# Nanobody design against UPF0339 protein ACIAD0721

Target, UPF0339 protein ACIAD0721: MSGWYEISQAKDGQYRFVLKAGNGEIILTSELYKAKASAENGIASVQKNSSDDARYERLVAKNDKPYFNLKAANHQVIGTSQFYASEQSRDKGIESVKNNGTTATVKDLTG

Starting nanobody: EVQLVESGGGLVQAGGSLRLSCVASGIEVEDEILAWYRQPPGNERDWVATIWYDELTYADSVKGRFTVSRDNAKNTLYLQMNSLEPEDTATYYCWDEFNRIWGQGTLVTVSS

Modelled complex:
């Protein structure tokens, strides 16, 4: 089963989206956007870029946990992963975003 | 500073129940995407459940047995675990998606 995006409004009025795998696990989280349209454009950017391995930036956080960013062609970060326990788990997370990111399904949780 | 502190783990017989707590500071639990994960001995960390506003989602392996809830006044996330099985043995972690903070974990051991 394909995953889906969820878009929601934070307490401060800003917008954020997540990508969920088919089982419901969040696999990618956006930054905050001031406008809903900007968050929607962010979703479109993930849809466009998620299948391209060259768009993934593999990183290690200060706590030594691997994670990744997905970037657009202009090098803007459009989504960030959780902190994984291992590089192997991080790489499985990248594959999950590749497999789910092209979904057209968006669930709008904004009020 | 954001901090998550899990508690409530312990030894329980198969078929039993436990309630885990995750007390948060530096955030309000009602405003966050919060999740439970577990790491079985010798295995990778597995997603268990997520709560975001009124949306609750569960991994297939725990649906119908585990329930996530919040107490906003105590700033606490709960995991009620019923009908526990030996396969539920793991260290359980609370996770804040927005702040990218893990708790230290609480060990649950389910004996047959």

The site lies mostly on the target's strands and loops. The binder's CDR1 meets target Lys11 and Ile26, while CDR2 covers Ser8 and Val18 and reaches Lys20 and Lys107. CDR3 rests against target Arg16, Ile26, Thr29 and the stretch from Thr80 to Phe83, and the framework adds contacts around Glu25 and Gln82. Numbering is sequential along each chain and follows no antibody scheme.

All structures here, and the effect of every edit, come from computational prediction rather than measurement. Each trial is compared with the template, the best design so far, which at first is the starting nanobody.

## Trial 1: Arg100Leu

Arg100Leu in CDR3 decreases predicted affinity. The arginine hydrogen-bonds to the backbone of target Thr80 and Ser81 and lies against Thr80 and Phe83. A leucine side chain cannot donate hydrogen bonds, which may explain the loss, although the variant cannot be placed reliably.

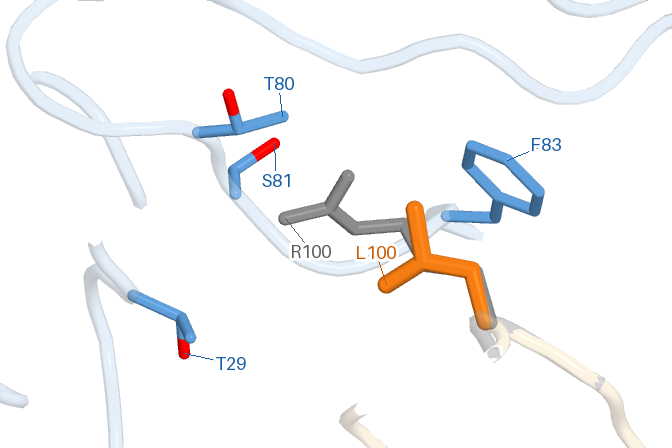
Arg100Leu overlaid on the template's pose, with the old side chain gray, the new one orange, and target Thr29, Thr80, Ser81 and Phe83 blue. Here and below, any dashes link polar atoms that lie close in one sampled model; the text goes by what most predictions agree on, which may be fewer bonds.

## Trial 2: Asp31Trp and Arg100Leu

Combining Asp31Trp in CDR1 with Arg100Leu ranks worse. The pair removes the aspartate's salt bridge to target Lys11 along with the arginine's hydrogen bonds. The resulting pose is uncertain, and because Arg100Leu ranks worse alone, the tryptophan's own effect is unclear.

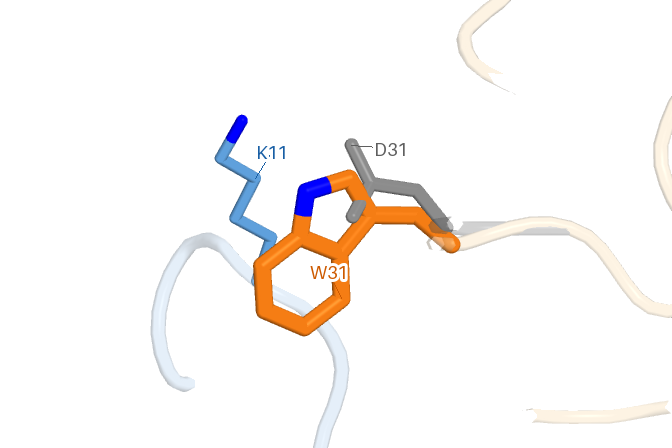
Asp31Trp overlaid on the template's pose beside target Lys11.

## Trial 3: Asp31Gln

Asp31Gln is expected to reduce affinity. Neutral glutamine cannot form the salt bridge to target Lys11, so this particular template may depend on that charge pair. No dependable pose is available to check the idea.

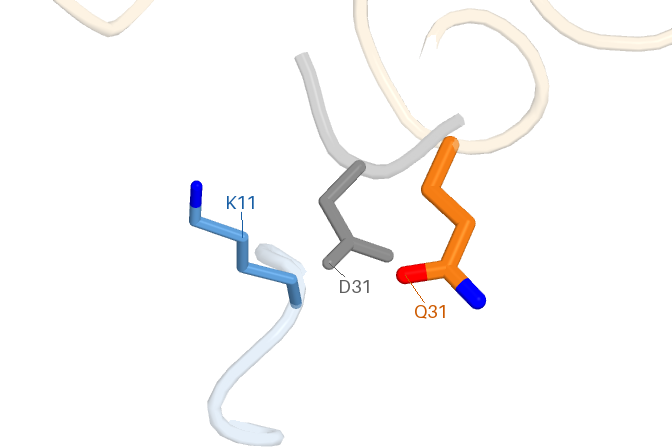
Asp31Gln beside target Lys11.

## Trial 4: Tyr53Lys and Glu55Ser

With Tyr53Lys and Glu55Ser in CDR2, predicted affinity decreases. Tyr53 hydrogen-bonds to the backbone of target Gln9, and Glu55, though close to the like-charged target Glu6, forms salt bridges with Lys20 and Lys107. Removing an acid and adding a base plausibly suits these lysines poorly, but the new contacts are uncertain and the edits cannot be separated.

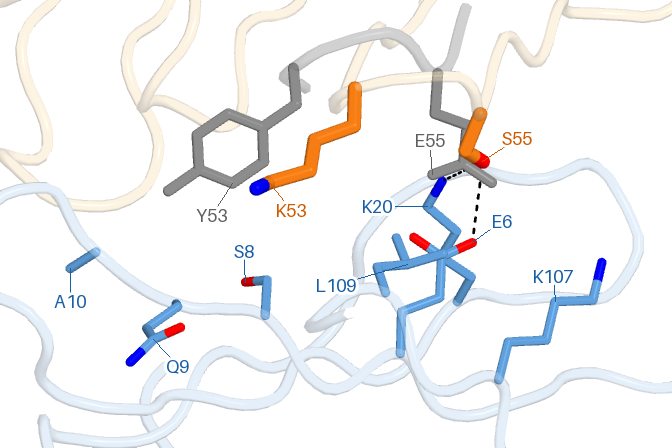
Tyr53Lys and Glu55Ser near target Glu6, Gln9, Lys20 and Lys107.

## Trial 5: Arg100Val

Arg100Val ranks worse. Like leucine, valine yields no trustworthy pose and lacks the arginine's ability to hydrogen-bond to target Thr80 and Ser81. Together the results suggest that an aliphatic side chain is not enough here.

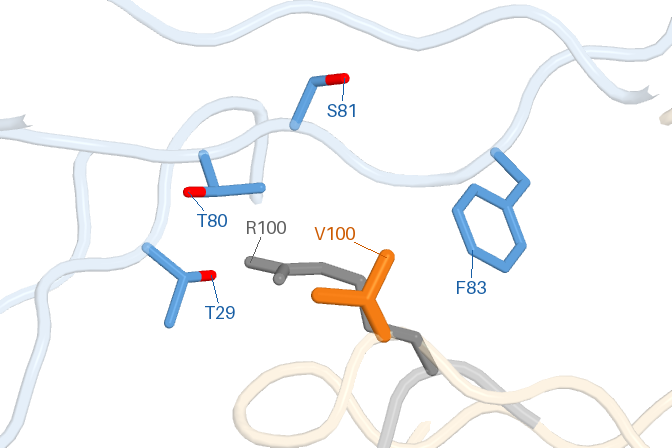
Arg100Val with target Thr29, Thr80, Ser81 and Phe83.

## Trial 6: Tyr58Leu

Tyr58Leu in CDR2 leaves predicted affinity essentially unchanged. The tyrosine only grazes target Asn23, so there is probably little to lose, though the leucine's placement is unresolved. The starting nanobody remains the template.

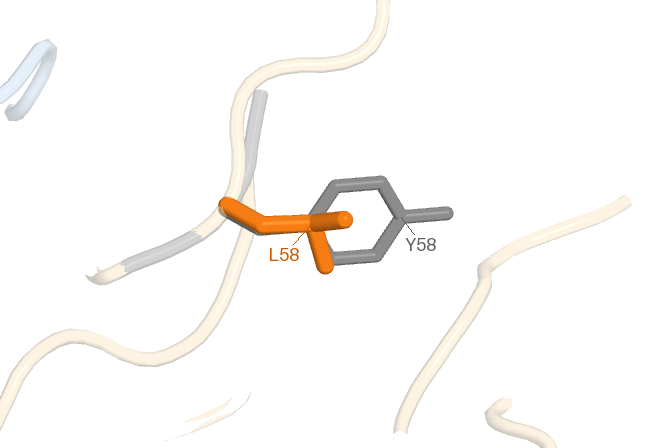
Tyr58Leu, with no target residue near enough to draw.

## Trial 7: Glu97Trp

Glu97Trp in CDR3 greatly increases predicted affinity. The glutamate contacts target Ile26 and Thr29 and hydrogen-bonds to the latter. Tryptophan gives up that bond but still covers both residues and extends to Ser81 and Gln82. Nearby, binder Arg100 gains contact with target Tyr67 and a hydrogen bond to Thr80.

The broad indole ring probably fills the space between these target segments better, while avoiding the cost of burying a charge. Glu97Trp enters the template.

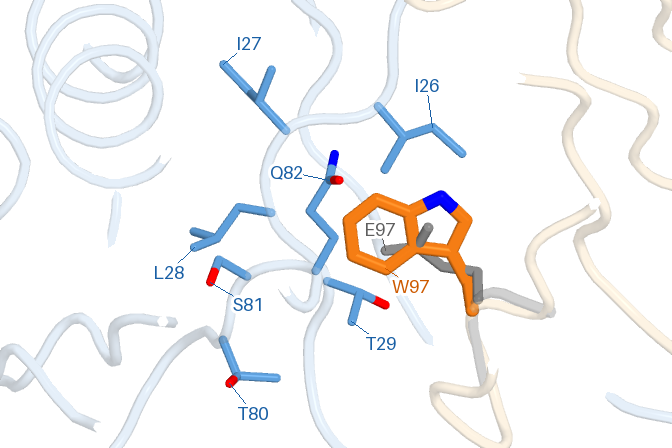
Glu97Trp among target Ile26, Thr29, Ser81 and Gln82.

## Trial 8: Trp52Arg

Trp52Arg in CDR2 ranks far worse. The tryptophan lies across the target strand residues Ser8 and Val18. The variant has no reliable pose, but a positive charge is probably unwelcome over nonpolar Val18 and near target Arg16.

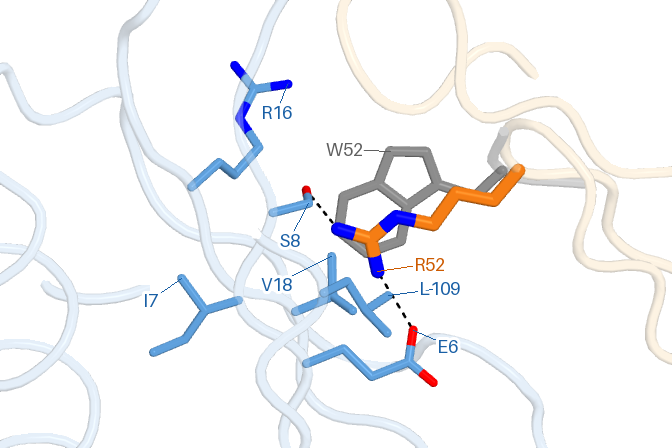
Trp52Arg near target Glu6, Ser8, Arg16 and Val18.

## Trial 9: Ile33Arg

Predicted affinity decreases sharply with Ile33Arg in CDR1. Isoleucine makes a hydrophobic contact with target Ile26. A long, charged replacement may disrupt that fit and repel target Arg16, though where the arginine would sit is unclear.

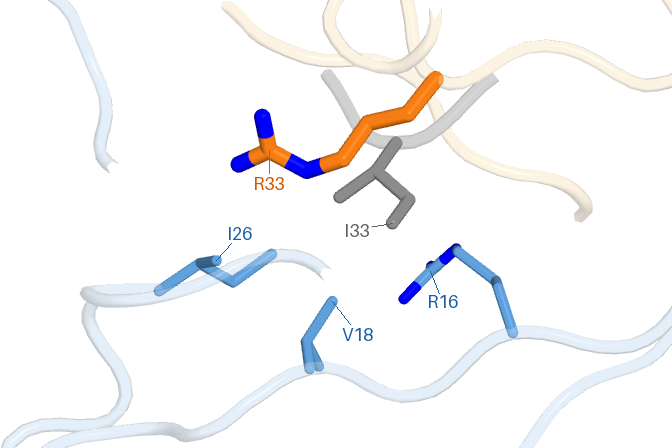
Ile33Arg facing target Arg16, Val18 and Ile26.

## Trial 10: Trp52Leu

Trp52Leu is expected to enhance affinity. Where tryptophan rests on target Ser8 and Val18, leucine only brushes them, along with Glu6, Ile26 and Leu109. Binder Ile33 also loses its close contact with target Ile26.

These lighter contacts do not explain the gain. Taken with Trp52Arg, the result suggests that a smaller, uncharged side chain is easier to accommodate. The template now carries Trp52Leu and Glu97Trp.

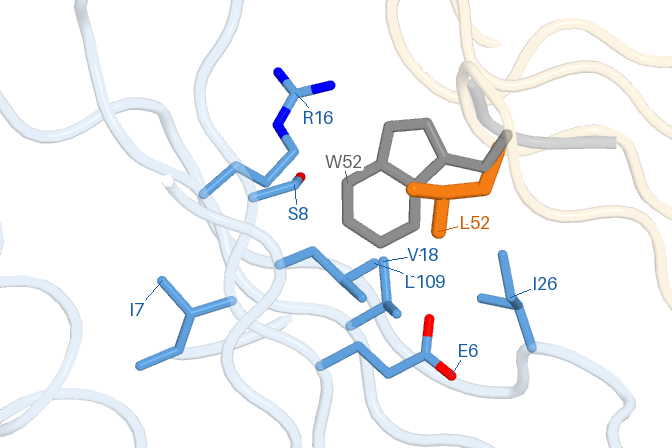
Trp52Leu with target Glu6, Ser8, Val18, Ile26 and Leu109.

## Trial 11: Asp31Glu

Asp31Glu ranks about level with the template and is not kept. Both acids lie against target Lys11 and form a salt bridge with it, so the extra methylene appears to matter little.

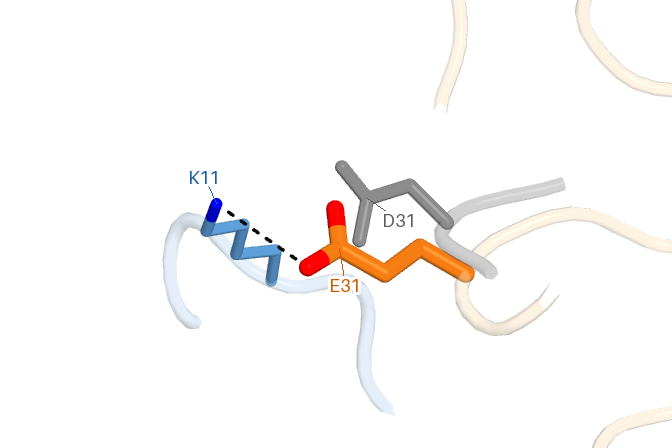
Asp31Glu beside target Lys11.

## Trial 12: Trp97Asn

Trp97Asn causes a large decrease in predicted affinity. Asparagine touches and hydrogen-bonds to target Thr29 but loses the ring's contacts with Ile26, Ser81 and Gln82. Packing also lapses between binder Tyr37 and target Gln82, and between binder Trp95 and target Phe83, although binder Phe98 gains target Leu32.

Glutamate and asparagine both bond to Thr29 and both rank far below tryptophan, suggesting that broad coverage matters more than that bond. Trp97 stays.

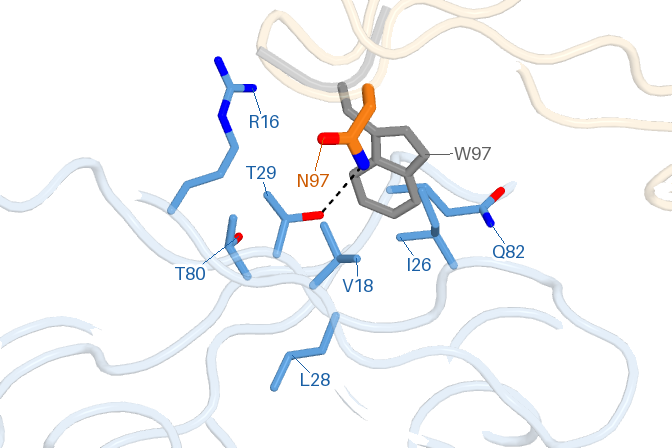
Trp97Asn among target Ile26, Thr29, Thr80 and Gln82.

## Trial 13: Arg100Lys

Predicted affinity holds roughly steady with Arg100Lys. Lysine loses contact with target Tyr67 but preserves the hydrogen bond to Thr80 and the packing against Thr80 and Phe83. Given the leucine and valine results on the starting design, a long, positively charged donor seems to suit this position. The template retains arginine.

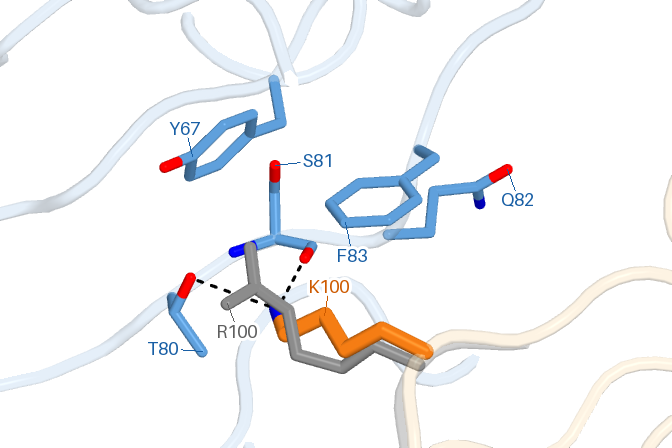
Arg100Lys with target Tyr67, Thr80, Ser81 and Phe83.

## Trial 14: Asp31Gln

On the current template, Asp31Gln ranks about the same and is not adopted. Glutamine stays against target Lys11 without the salt bridge, and binder Phe98 picks up target Leu32. The same edit ranks worse in trial 3, so the intervening edits may have made the interface less dependent on this charge pair.

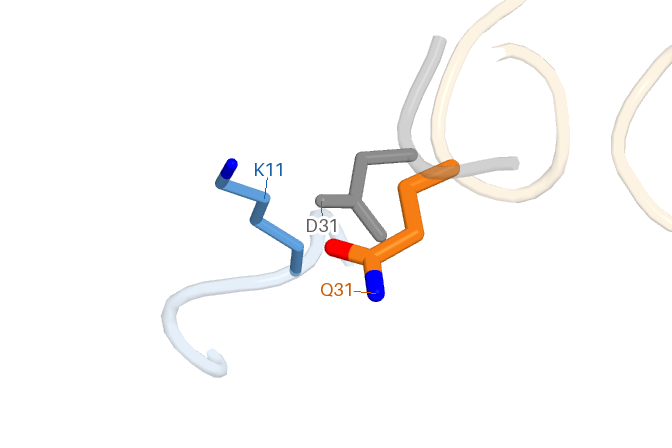
Asp31Gln next to target Lys11.

## Trial 15: Ile33Lys

Ile33Lys is expected to reduce affinity greatly. Here the isoleucine makes only glancing contact with target Arg16, Val18 and Ile26, so lost packing seems an insufficient explanation. The variant's pose is uncertain, but as with Ile33Arg, the likely problem is a positive charge between nonpolar residues and an arginine.

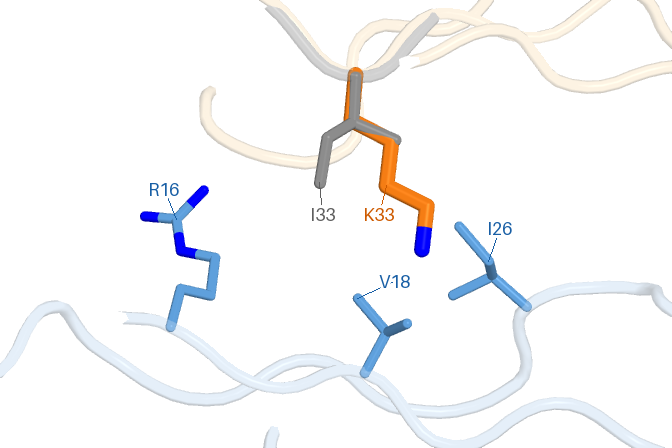
Ile33Lys overlaid on the template's pose, facing target Arg16, Val18 and Ile26.

## Trial 16: Tyr53Leu and Thr57Asn

Together, Tyr53Leu and Thr57Asn in CDR2 increase predicted affinity. In this template Tyr53 rests on target Ser8, whereas leucine makes a hydrophobic contact with Leu109. Thr57 only skims target Lys20 and Gly24, while asparagine hydrogen-bonds to Lys20 and settles against Gly24. Binder Thr50 also gains contact with target Ile26, and binder Phe98 with target Leu32.

Either edit or both could be responsible, since neither is tested alone. Both enter the template.

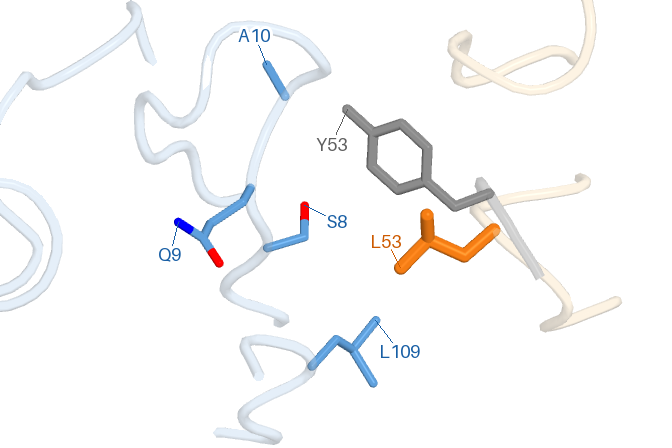
Tyr53Leu near target Ser8, Gln9, Ala10 and Leu109.

## Trial 17: Asp31Trp

Asp31Trp makes no appreciable difference to predicted affinity and is not kept. Tryptophan loses the salt bridge to target Lys11 but lies against Ala10 and Lys11, with a backbone hydrogen bond to Arg16. Binder Glu28 gains packing with target Lys11, and binder Phe98 with target Val18 and Thr29, while binder Leu53 loses target Leu109. The gains and losses may roughly cancel.

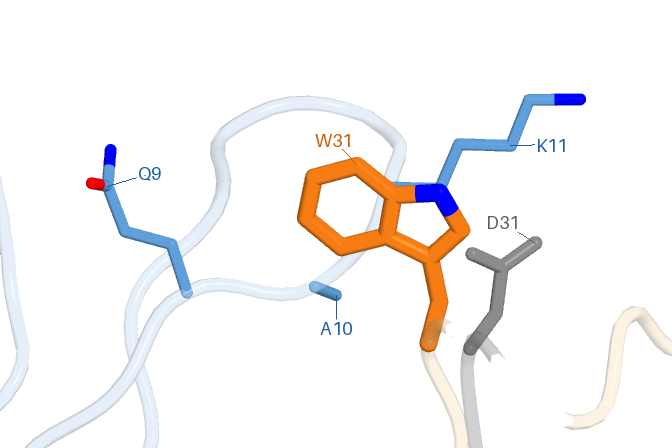
Asp31Trp with target Gln9, Ala10 and Lys11.

## The design with Trp52Leu, Tyr53Leu, Thr57Asn and Glu97Trp

The best design carries these four edits, ranks far better than the start and has a confidently predicted interface.

Its sequence: EVQLVESGGGLVQAGGSLRLSCVASGIEVEDEILAWYRQPPGNERDWVATILLDELNYADSVKGRFTVSRDNAKNTLYLQMNSLEPEDTATYYCWDWFNRIWGQGTLVTVSS

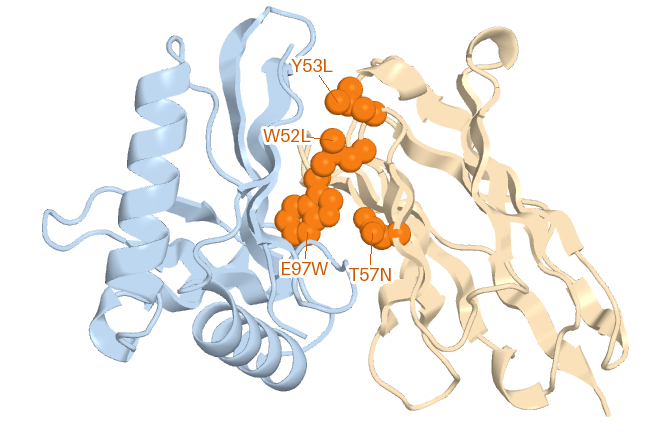
The whole complex, with the target pale blue, the binder pale orange, and the side chains from Trp52Leu, Tyr53Leu, Thr57Asn and Glu97Trp as orange spheres.

## What this target wants from a binder

Above all, the predictions favor a large aromatic side chain at binder position 97, spanning target Ile26, Thr29, Ser81 and Gln82. At position 100 they favor arginine or lysine, which can hydrogen-bond to target Thr80 while lying against Phe83.

Near target Arg16, Val18 and Ile26, they prefer medium-sized nonpolar residues: binder Ile33 and Leu52. Binder Leu53 and Asn57 are favored as a pair, alongside the retained Glu55, which bridges to target Lys20 and Lys107. Position 31 tolerates acidic, amide or aromatic side chains in the later templates. Binder Tyr37, Trp47, Trp95, Phe98 and Trp102 also line the interface, but their preferences are untested.

The predictions argue against positive charge at 33 or 52, glutamate or asparagine at 97, leucine or valine at 100, and the combination of Lys53 with Ser55.